# Designing a minibinder for a bacterial surface-adhesin protein E-like domain

The target was a bacterial surface-adhesin protein E-like domain-containing protein.

Target sequence: MRQVCITSIMCGFFLFCPKGYAADWVYFAKDNAGNYKFYDRTSISYLSQGTVTVLKKDVYSRQGIADYVAQRAKNNLSTFGYSELSHVVCKEELNCKTREYRVLACTMYDKSGSVLEKQSASNGHQAWEPAIPGSENDAFGKLICTLSPKKIKKKK

Starting minibinder sequence: MSEEAKEVLEAILEAFAEYNPEIREEFEEFLEENKDFFGDGPEGIINLAMAFLFSDEFDELLADLGYSREEIDEIREYLADFVEELRKR

Co-folded model of the target and the binder:
């Protein structure tokens, strides 16, 4: 029974119940640890000088979770709650002219949707890193830097 | 849609239906709503199926069918591995 979508007559809620726009997260890769990688097509922002910002999501595999927990333990950091790690959302900046990138901020979430940690560059002062040819970062940069504004925001 | 894309789509639909016909049906709706962005080539179909498997709609569907969170995660990973292998054709 679908009273929730409120097929109820009230305001025609059923007509406005979104089916979800999961397509905002566009899958593009799986890494060697088995983590799945997405970008948010609606988050892409074209800045001056060939620079682009975008949200990227990594969904952790079991191996990816184990690797992250082991890394924290090795660095003498608390692992409390990280067995429930689900995904991370990072804001990345890409320089399409120089083929460099940098991560501006990340938020890690557990399986309940609660925040495990936040990391941000000190006021955006993060060093640019080269996208090494053949690397995942190189492939991602080529993908994002070749998208057109029209394709990204179809009729919006 | 190319013959290659049709073969990929059919393989995906078959694998989804093997678990539950409702997974196939929900994916067909998701595909129709989103195919314009992903395109209808073989790579587009694969990426669209991956987006579906990791969507809230997938999680909600399987929860409504009575699967536990752990079962949902296992089904997702199995189907995602299957879908990714189709890219190697």
């Amino acid at each position: 029974m679908r009273q929730v979508c409120i097929t109820s007559i009230m305001c025609g809620f059923f007509l406005f119940c979104p089916k979800g726009y999961a397509a905002d997260w566009v899958y593009f890769a799986k890494d060697n640890a088995g983590n799945y990688k997405f970008y948010d097509r609606t988050s892409i922002s074209y800045l001056s000088q060939g620079t682009v910002t975008v949200l990227k999501k990594d969904v952790y595999s079991r191996q990816g979770i184990a690797d992250y927990v082991a890394q924290r333990a090795k660095n003498n950091l608390s692992t409390f709650g990280y067995s429930e790690l689900s995904h991370v959302v990072c804001k990345e900046e890409l320089n399409c002219k120089t083929r460099e990138y940098r991560v501006l901020a990340c938020t890690m979430y557990d399986k309940s949707g609660s925040v495990l940690e936040k990391q941000s560059a000190s006021n955006g002062h993060q060093a640019w890193e080269p996208a090494i040819p053949g690397s995942e970062n190189d492939a991602f940069g080529k993908l994002i830097c070749t998208l057109s504004p029209k394709k990204i925001k179809k009729k919006k | 849609m190319s013959e290659e894309a049709k073969e990929v789509l059919e393989a995906i639909l078959e694998a989804f239906a093997e678990y539950n016909p409702e997974i196939r049906e929900e994916f067909e709706e998701f595909l129709e709503e989103n195919k314009d962005f992903f395109g209808d080539g073989p790579e587009g179909i694969i990426n669209l199926a991956m987006a579906f498997l990791f969507s809230d709609e997938f999680d909600e569907l399987l929860a409504d069918l009575g699967y536990s969170r752990e079962e949902i995660d296992e089904i997702r990973e199995y189907l995602a591995d299957f879908v990714e292998e189709l890219r190697k054709r």

All structures and changes in binding described here were predicted by computer, and none was measured in the lab.

## The loop after helix 3 and the helix 2 contact

Round 1 made the change Ser55Ala in a binder loop, where the serine had only grazed target Ala22. With Ser55Ala, the binder was predicted to hold the target less tightly, and the starting design remained the parent sequence. The variant could not be placed reliably on the target. So faint a contact did not explain the loss, although the serine may have helped shape the loop.

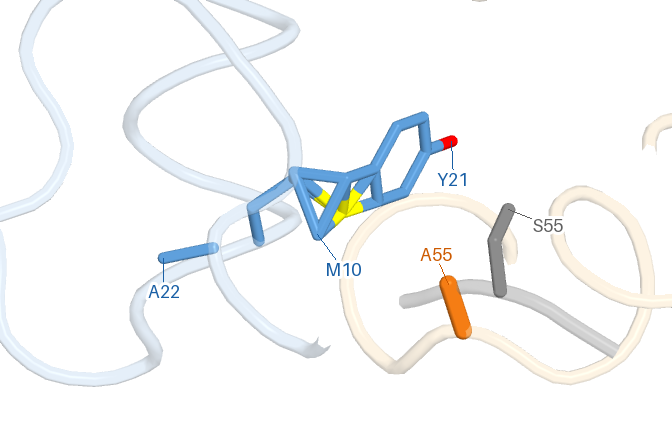
Ser55Ala near target Met10, Tyr21 and Ala22, with the old side chain in gray, the new one in orange and target residues in blue. Here and below, any dashes link polar atoms that lie close in one sampled model; the discussion ignores those that don't recur across predictions.

Round 2 tried Phe37Glu in binder helix 2, where the phenylalanine had rested against target Val26 and Arg41. The change helped predicted binding and was carried forward. Glu37 formed a salt bridge with target Arg41, while binder Glu77 gained packing against target Arg62 and a hydrogen bond to its backbone. In this pose, pairing opposite charges may have been useful, though the distant contacts could also have contributed.

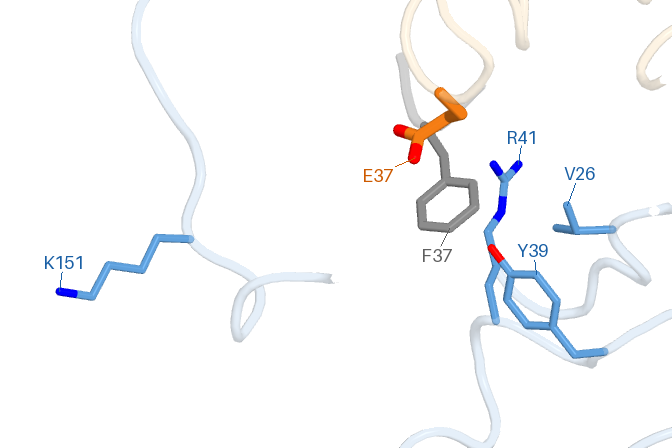
Phe37Glu with target Val26, Tyr39, Arg41 and Lys151.

## Helix 3 and the target's aromatic strands

Round 3 combined Met50Gln in helix 3 with Arg69Gln in helix 5. The methionine had lain against target Tyr27 and Tyr36, and the arginine against target Lys111. Judged against the parent sequence, the pair greatly diminished modelled binding and was dropped. No dependable bound arrangement emerged. A polar amide was plausibly a poor substitute for a flexible, nonpolar side chain beside aromatic rings, but the effects of the two changes could not be separated.

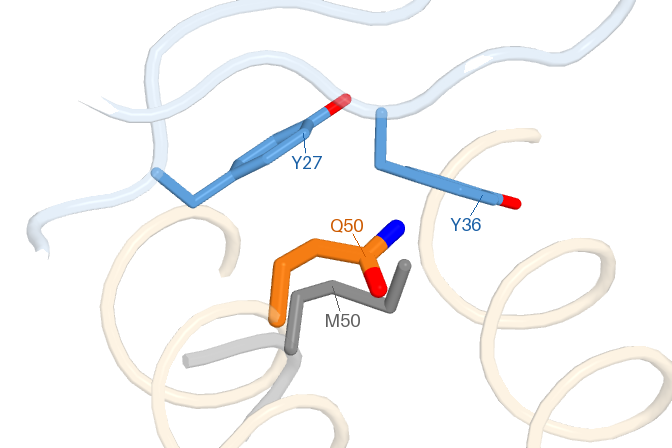
Met50Gln with target Tyr27 and Tyr36.

Round 4 introduced Phe54Tyr in helix 3, where the ring had nestled against target Tyr36, Phe38 and Val59. After this change, the predicted affinity was far lower, and the parent sequence stood. The binder's position on the target became uncertain. Tyrosine adds only a hydroxyl, which needs both room and a polar partner, and this particular parent may have offered neither.

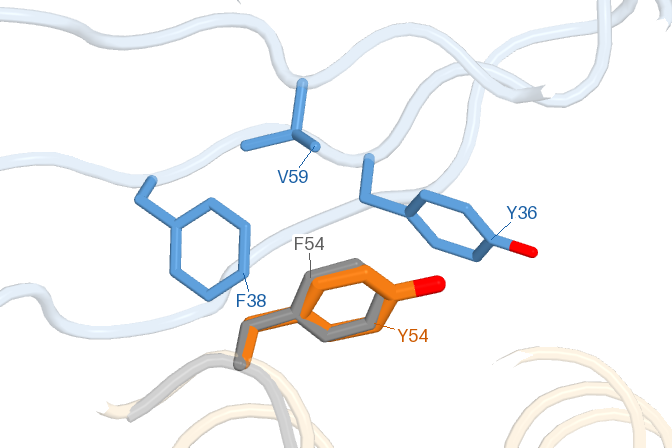
Phe54Tyr, laid onto the earlier design's pose, with target Tyr36, Phe38 and Val59.

Round 5 paired Phe54Leu with Arg69Thr, replacing the same ring and the arginine that had met target Lys111. The calculation placed the variant far below the parent sequence, and neither change was kept. There was again no trustworthy complex to inspect. Leucine is hydrophobic but lacks a broad, flat face, so it may have covered the target's aromatic patch poorly. Losing binder Arg69, as in round 3, was another possible cause.

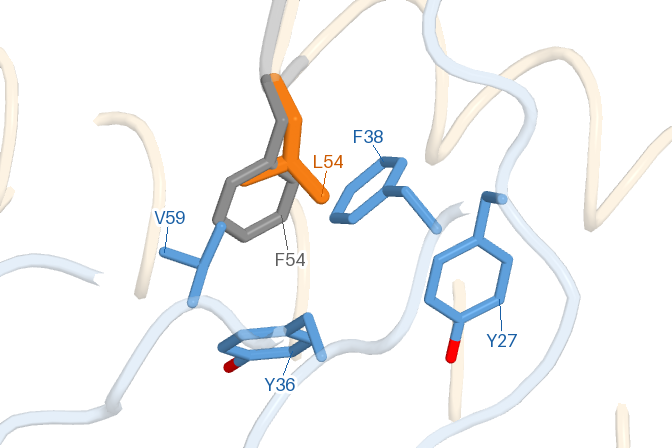
Phe54Leu, superimposed on the earlier design's pose, with target Tyr27, Tyr36, Phe38 and Val59.

## Around target Arg62 and Arg41

Round 6 made two changes in helix 5, Glu74Trp and Arg87Leu. The glutamate had brushed target Arg62, and the arginine had just reached target Tyr27. The binder bearing both was expected to stick about as well as the parent sequence, which was retained.

Trp74 leaned on target Arg62, Leu87 stayed at the fringe of target Tyr27, and binder Glu37 gained a backbone hydrogen bond to target Arg41. Meanwhile, target Tyr27 lost its packing with binder Asn47 and its hydrogen bond with binder Glu84. The gains and losses may have cancelled.

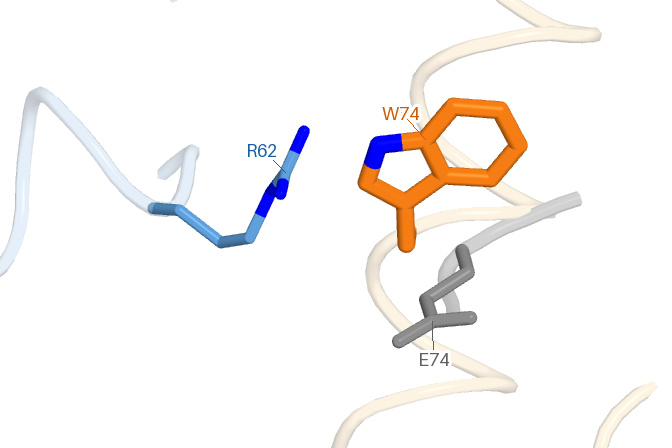
Glu74Trp with target Arg62.

Round 7 combined Glu37Tyr with Glu77Asp. Binder Glu37 had formed the salt bridge with target Arg41. Glu77, in helix 5, had contacted target Ser61 and Arg62, making both a salt bridge with that arginine and a hydrogen bond to its backbone. With these changes, the binder appeared in the prediction to bind far less tightly, and both were discarded. Its placement was too uncertain to assign contacts. Removing one charge and shortening the reach of another might have weakened both arginine contacts, but neither change was tested alone.

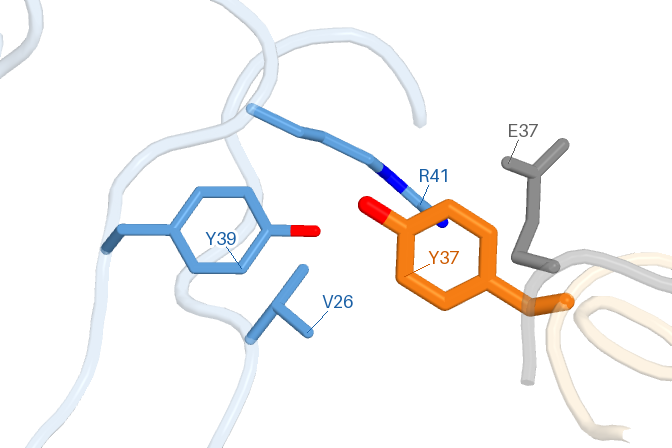
Glu37Tyr, laid onto the earlier design's pose, with target Val26, Tyr39 and Arg41.

## The backbone and ring of target Tyr27

Round 8 tested Ala51Ser in helix 3, where the alanine had made only glancing contact with target Trp25, Tyr27 and Phe38. The change helped computed binding and entered the parent sequence. The new hydroxyl formed a hydrogen bond to the backbone of target Tyr27. The pose shifted, and binder Glu77 gave up its packing and backbone hydrogen bond with target Arg62. A strand can expose backbone groups that lack partners, and serine probably satisfied one while adding very little bulk.

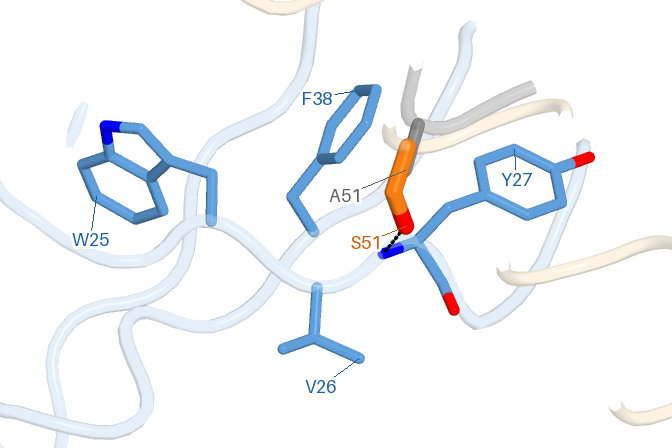
Ala51Ser with target Trp25, Val26, Tyr27 and Phe38.

Round 9 made the change Glu84Ile in helix 5. The glutamate had hydrogen-bonded to target Tyr27 and lain against both that residue and target Lys30. Compared with the parent sequence, Glu84Ile conferred weaker predicted binding and was rejected.

Ile84 touched target Tyr27, Lys30 and Tyr36, but its side chain could not form a hydrogen bond. As the binder moved, its Ser51 gained a hydrogen bond to the backbone of target Trp25, and its Asn47 left target Tyr27. A site bordered by a lysine and tyrosine hydroxyls probably suited a carboxylate better than a branched hydrocarbon.

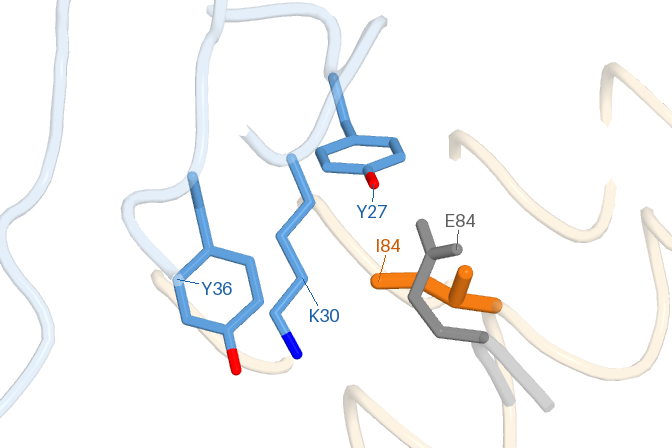
Glu84Ile with target Tyr27, Lys30 and Tyr36.

## Helices 4 and 5 at the margins

Round 10 tried Leu62Met in helix 4, at a position with no lasting contact with the target. After the change, modelled affinity was about the same, so leucine stayed. Methionine did not engage the target either. Exchanging similar hydrophobic residues away from the interface presumably disturbed little.

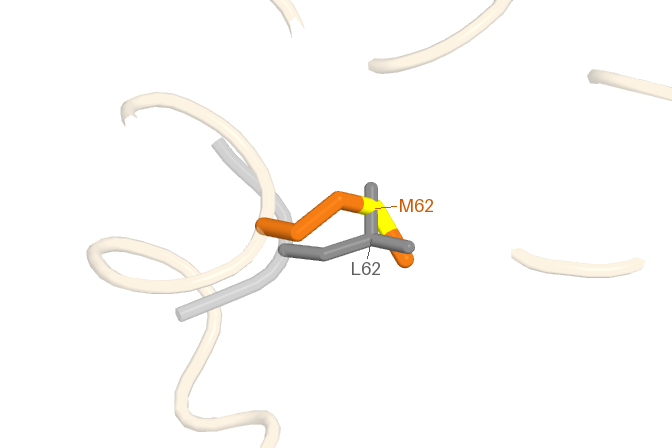
Leu62Met, with no target residue close enough to be drawn.

Round 11 introduced Glu77Tyr in helix 5, where the glutamate by now only skimmed target Tyr36 and Arg62. The prediction put the variant roughly level with the parent sequence, and it was not adopted. In a shifted pose, Tyr77 settled against target Tyr36, and hydrogen bonds appeared from binder Asn34 to target Arg41 and from binder Asp81 to target Tyr36. The added contacts brought no clear benefit, and the structure did not show why.

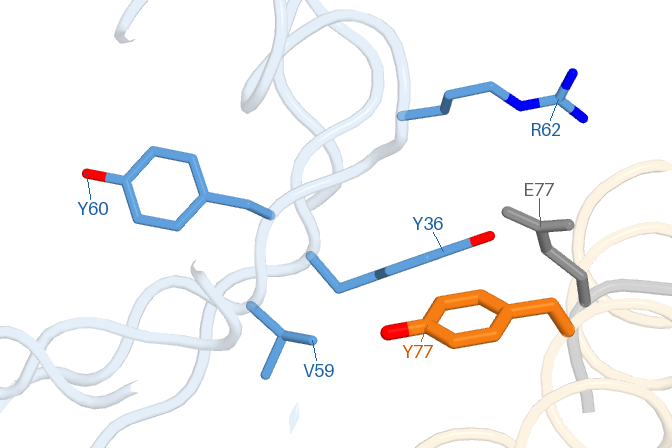
Glu77Tyr with target Tyr36, Val59, Tyr60 and Arg62.

Round 12 tested Asp56Gly in helix 4, replacing an aspartate that had formed a salt bridge with target Arg2. The binder bearing glycine was predicted to stick about as well as the parent sequence, which stayed in place. Gly56 had no persistent target contact. The bridge probably contributed little, as is common for exposed charges near a flexible chain end.

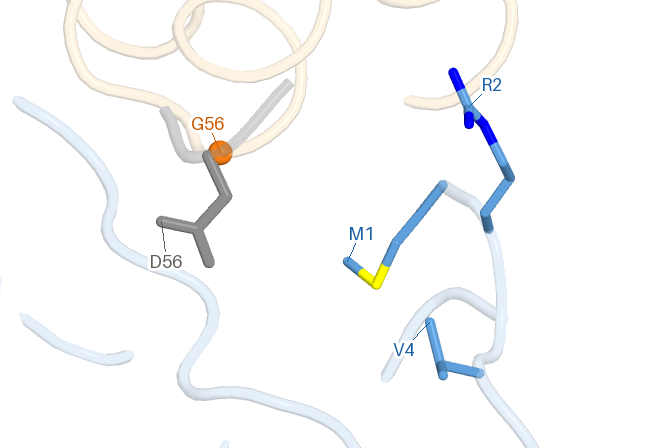
Asp56Gly with target Met1, Arg2 and Val4.

## The faces of helices 3 and 5

Round 13 combined Ala11Leu in helix 1 with Phe54Tyr. The alanine had made no consistent contact with the target, while the phenylalanine still sat against target Tyr36, Phe38 and Val59. With both changes, the binder was predicted to bind more tightly, and it became the parent sequence.

Leu11 stayed off the target, and Tyr54 kept the old ring's partners. Binder Asn34 gained a hydrogen bond to target Arg41, while binder Asp81 lost its salt bridge with target Lys30. Phe54Tyr had fared very badly in round 4, so its effect seemed to depend on context. Leu11 may have adjusted the binder's own packing, or Ser51 may have set a pose that accommodated the hydroxyl. Neither new change could be credited alone.

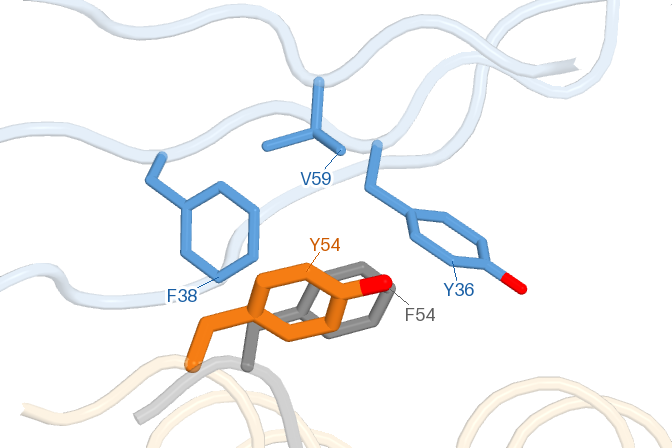
Phe54Tyr with target Tyr36, Phe38 and Val59.

Round 14 made the change Asn47Leu in helix 3, where the asparagine had rested on target Tyr27. This hurt predicted binding and was not kept. Leu47 reached both Tyr27 and Phe28 of the target, but the pose moved and binder Glu37 lost its packing against target Arg41. The extra hydrophobic contact may have come at the expense of the fit elsewhere.

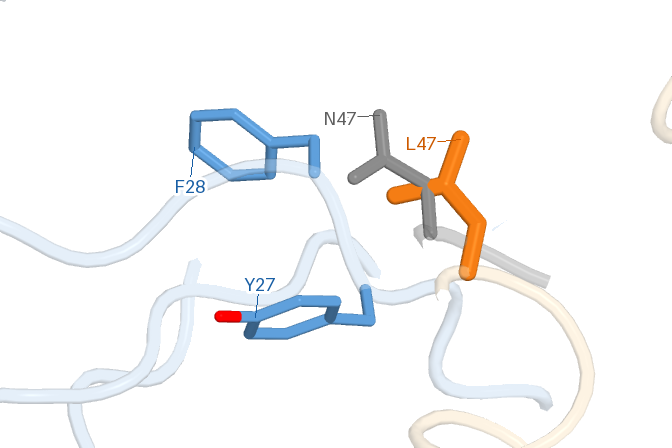
Asn47Leu with target Tyr27 and Phe28.

Round 15 tried Ser51Gly, replacing the serine that had hydrogen-bonded to the backbone of target Tyr27. Judged against the parent sequence, it sharply diminished computed binding, so serine was retained. Gly51 scarcely met target Trp25, Tyr27 and Phe38, and in the altered pose binder Phe38 came away from target Val26. Together with round 8, this suggested that the hydroxyl mattered, although glycine may also have loosened helix 3.

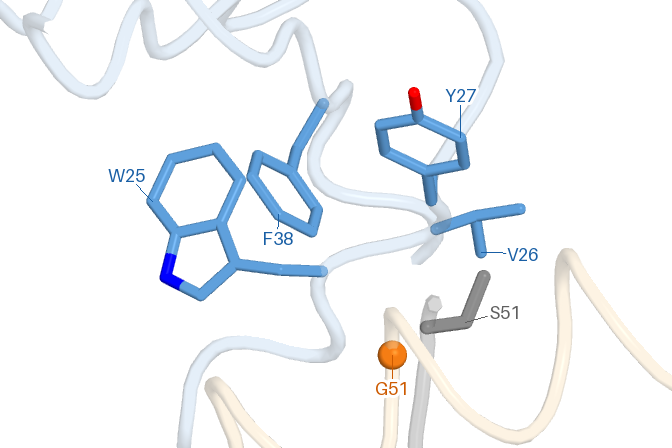
Ser51Gly with target Trp25, Val26, Tyr27 and Phe38.

Round 16 tested Glu84His. In this parent, the glutamate had contacted target Tyr27, Lys30 and Tyr36, with a hydrogen bond to Tyr27. After the change, expected affinity was far lower, and glutamate stayed. The pose shifted, but histidine kept the same partners and the hydrogen bond, so the contacts did not explain the drop. Both histidine and isoleucine removed a negative charge near target Lys30, which offered one possible common cause.

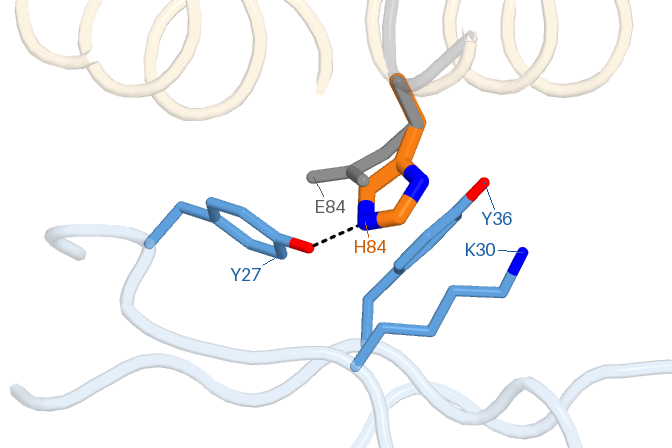
Glu84His, with the old binder laid onto the new pose, beside target Tyr27, Lys30 and Tyr36.

## Helix 2 beside target Arg41

Round 17 introduced Glu37Phe, restoring the starting residue where glutamate had lain against target Arg41 and formed a salt bridge with it. The prediction placed this variant above the parent sequence, and the change was kept. The pose shifted, and Phe37 contacted target Leu147 and Lys151 as well as its original partners, target Val26 and Arg41. The changes adopted since round 2 had probably let the ring reach a broader nonpolar surface, including the hydrocarbon stems of the arginine and lysine, which now outweighed the salt bridge.

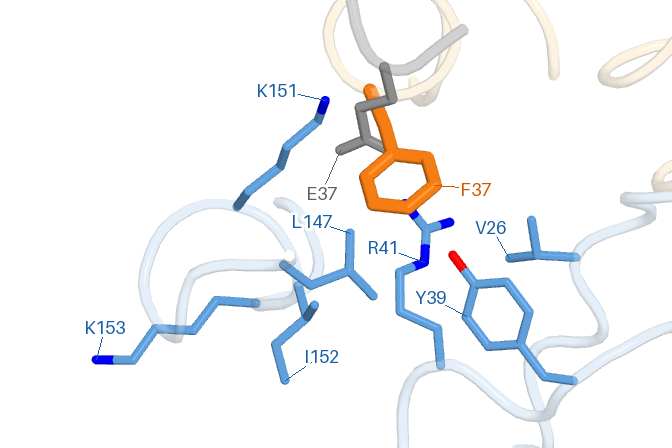
Glu37Phe with target Val26, Tyr39, Arg41, Leu147, Lys151, Ile152 and Lys153.

## The whole interface

The round 17 design was the best overall, with a confidently modelled interface and far better predicted binding than the start. Because position 37 had returned to phenylalanine, it differed from the start only by Ala11Leu, Ala51Ser and Phe54Tyr.

Final sequence: MSEEAKEVLELILEAFAEYNPEIREEFEEFLEENKDFFGDGPEGIINLAMSFLYSDEFDELLADLGYSREEIDEIREYLADFVEELRKR

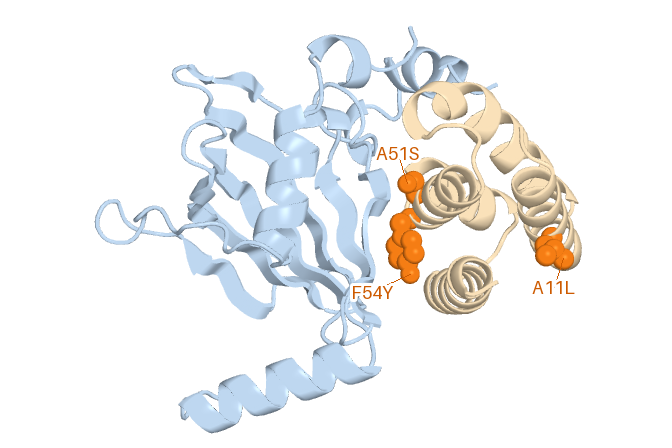
The final complex, with the target in pale blue, the binder in pale orange and the side chains that differ from the start as orange spheres.

The predictions favored a binder that covered the target's aromatic strands. Binder Met50 lay on target Tyr27 and Tyr36, binder Ala80 on target Tyr36, and an aromatic ring at binder position 54 on target Tyr36, Phe38 and Val59. Tyrosine was favored at that position only in designs that also carried Leu11 and Ser51.

Around target Tyr27, the predictions preferred polar binder residues: serine at 51 for the backbone hydrogen bond, asparagine at 47 and glutamate at 84. On helix 2, binder Phe38 covered target Val26, and binder Asn34 hydrogen-bonded to target Arg41. Binder position 37 favored glutamate early on, but phenylalanine once the ring could also reach target Leu147 and Lys151.

The changes to avoid, by these predictions, were Ser51Gly, Asn47Leu, Ser55Ala and either isoleucine or histidine at binder position 84. Met50Gln, Phe54Leu, Glu37Tyr, Glu77Asp and replacements of binder Arg69 were suspect, although each was tested only in a pair. Adding aromatic contacts at the margins brought no clear predicted gain.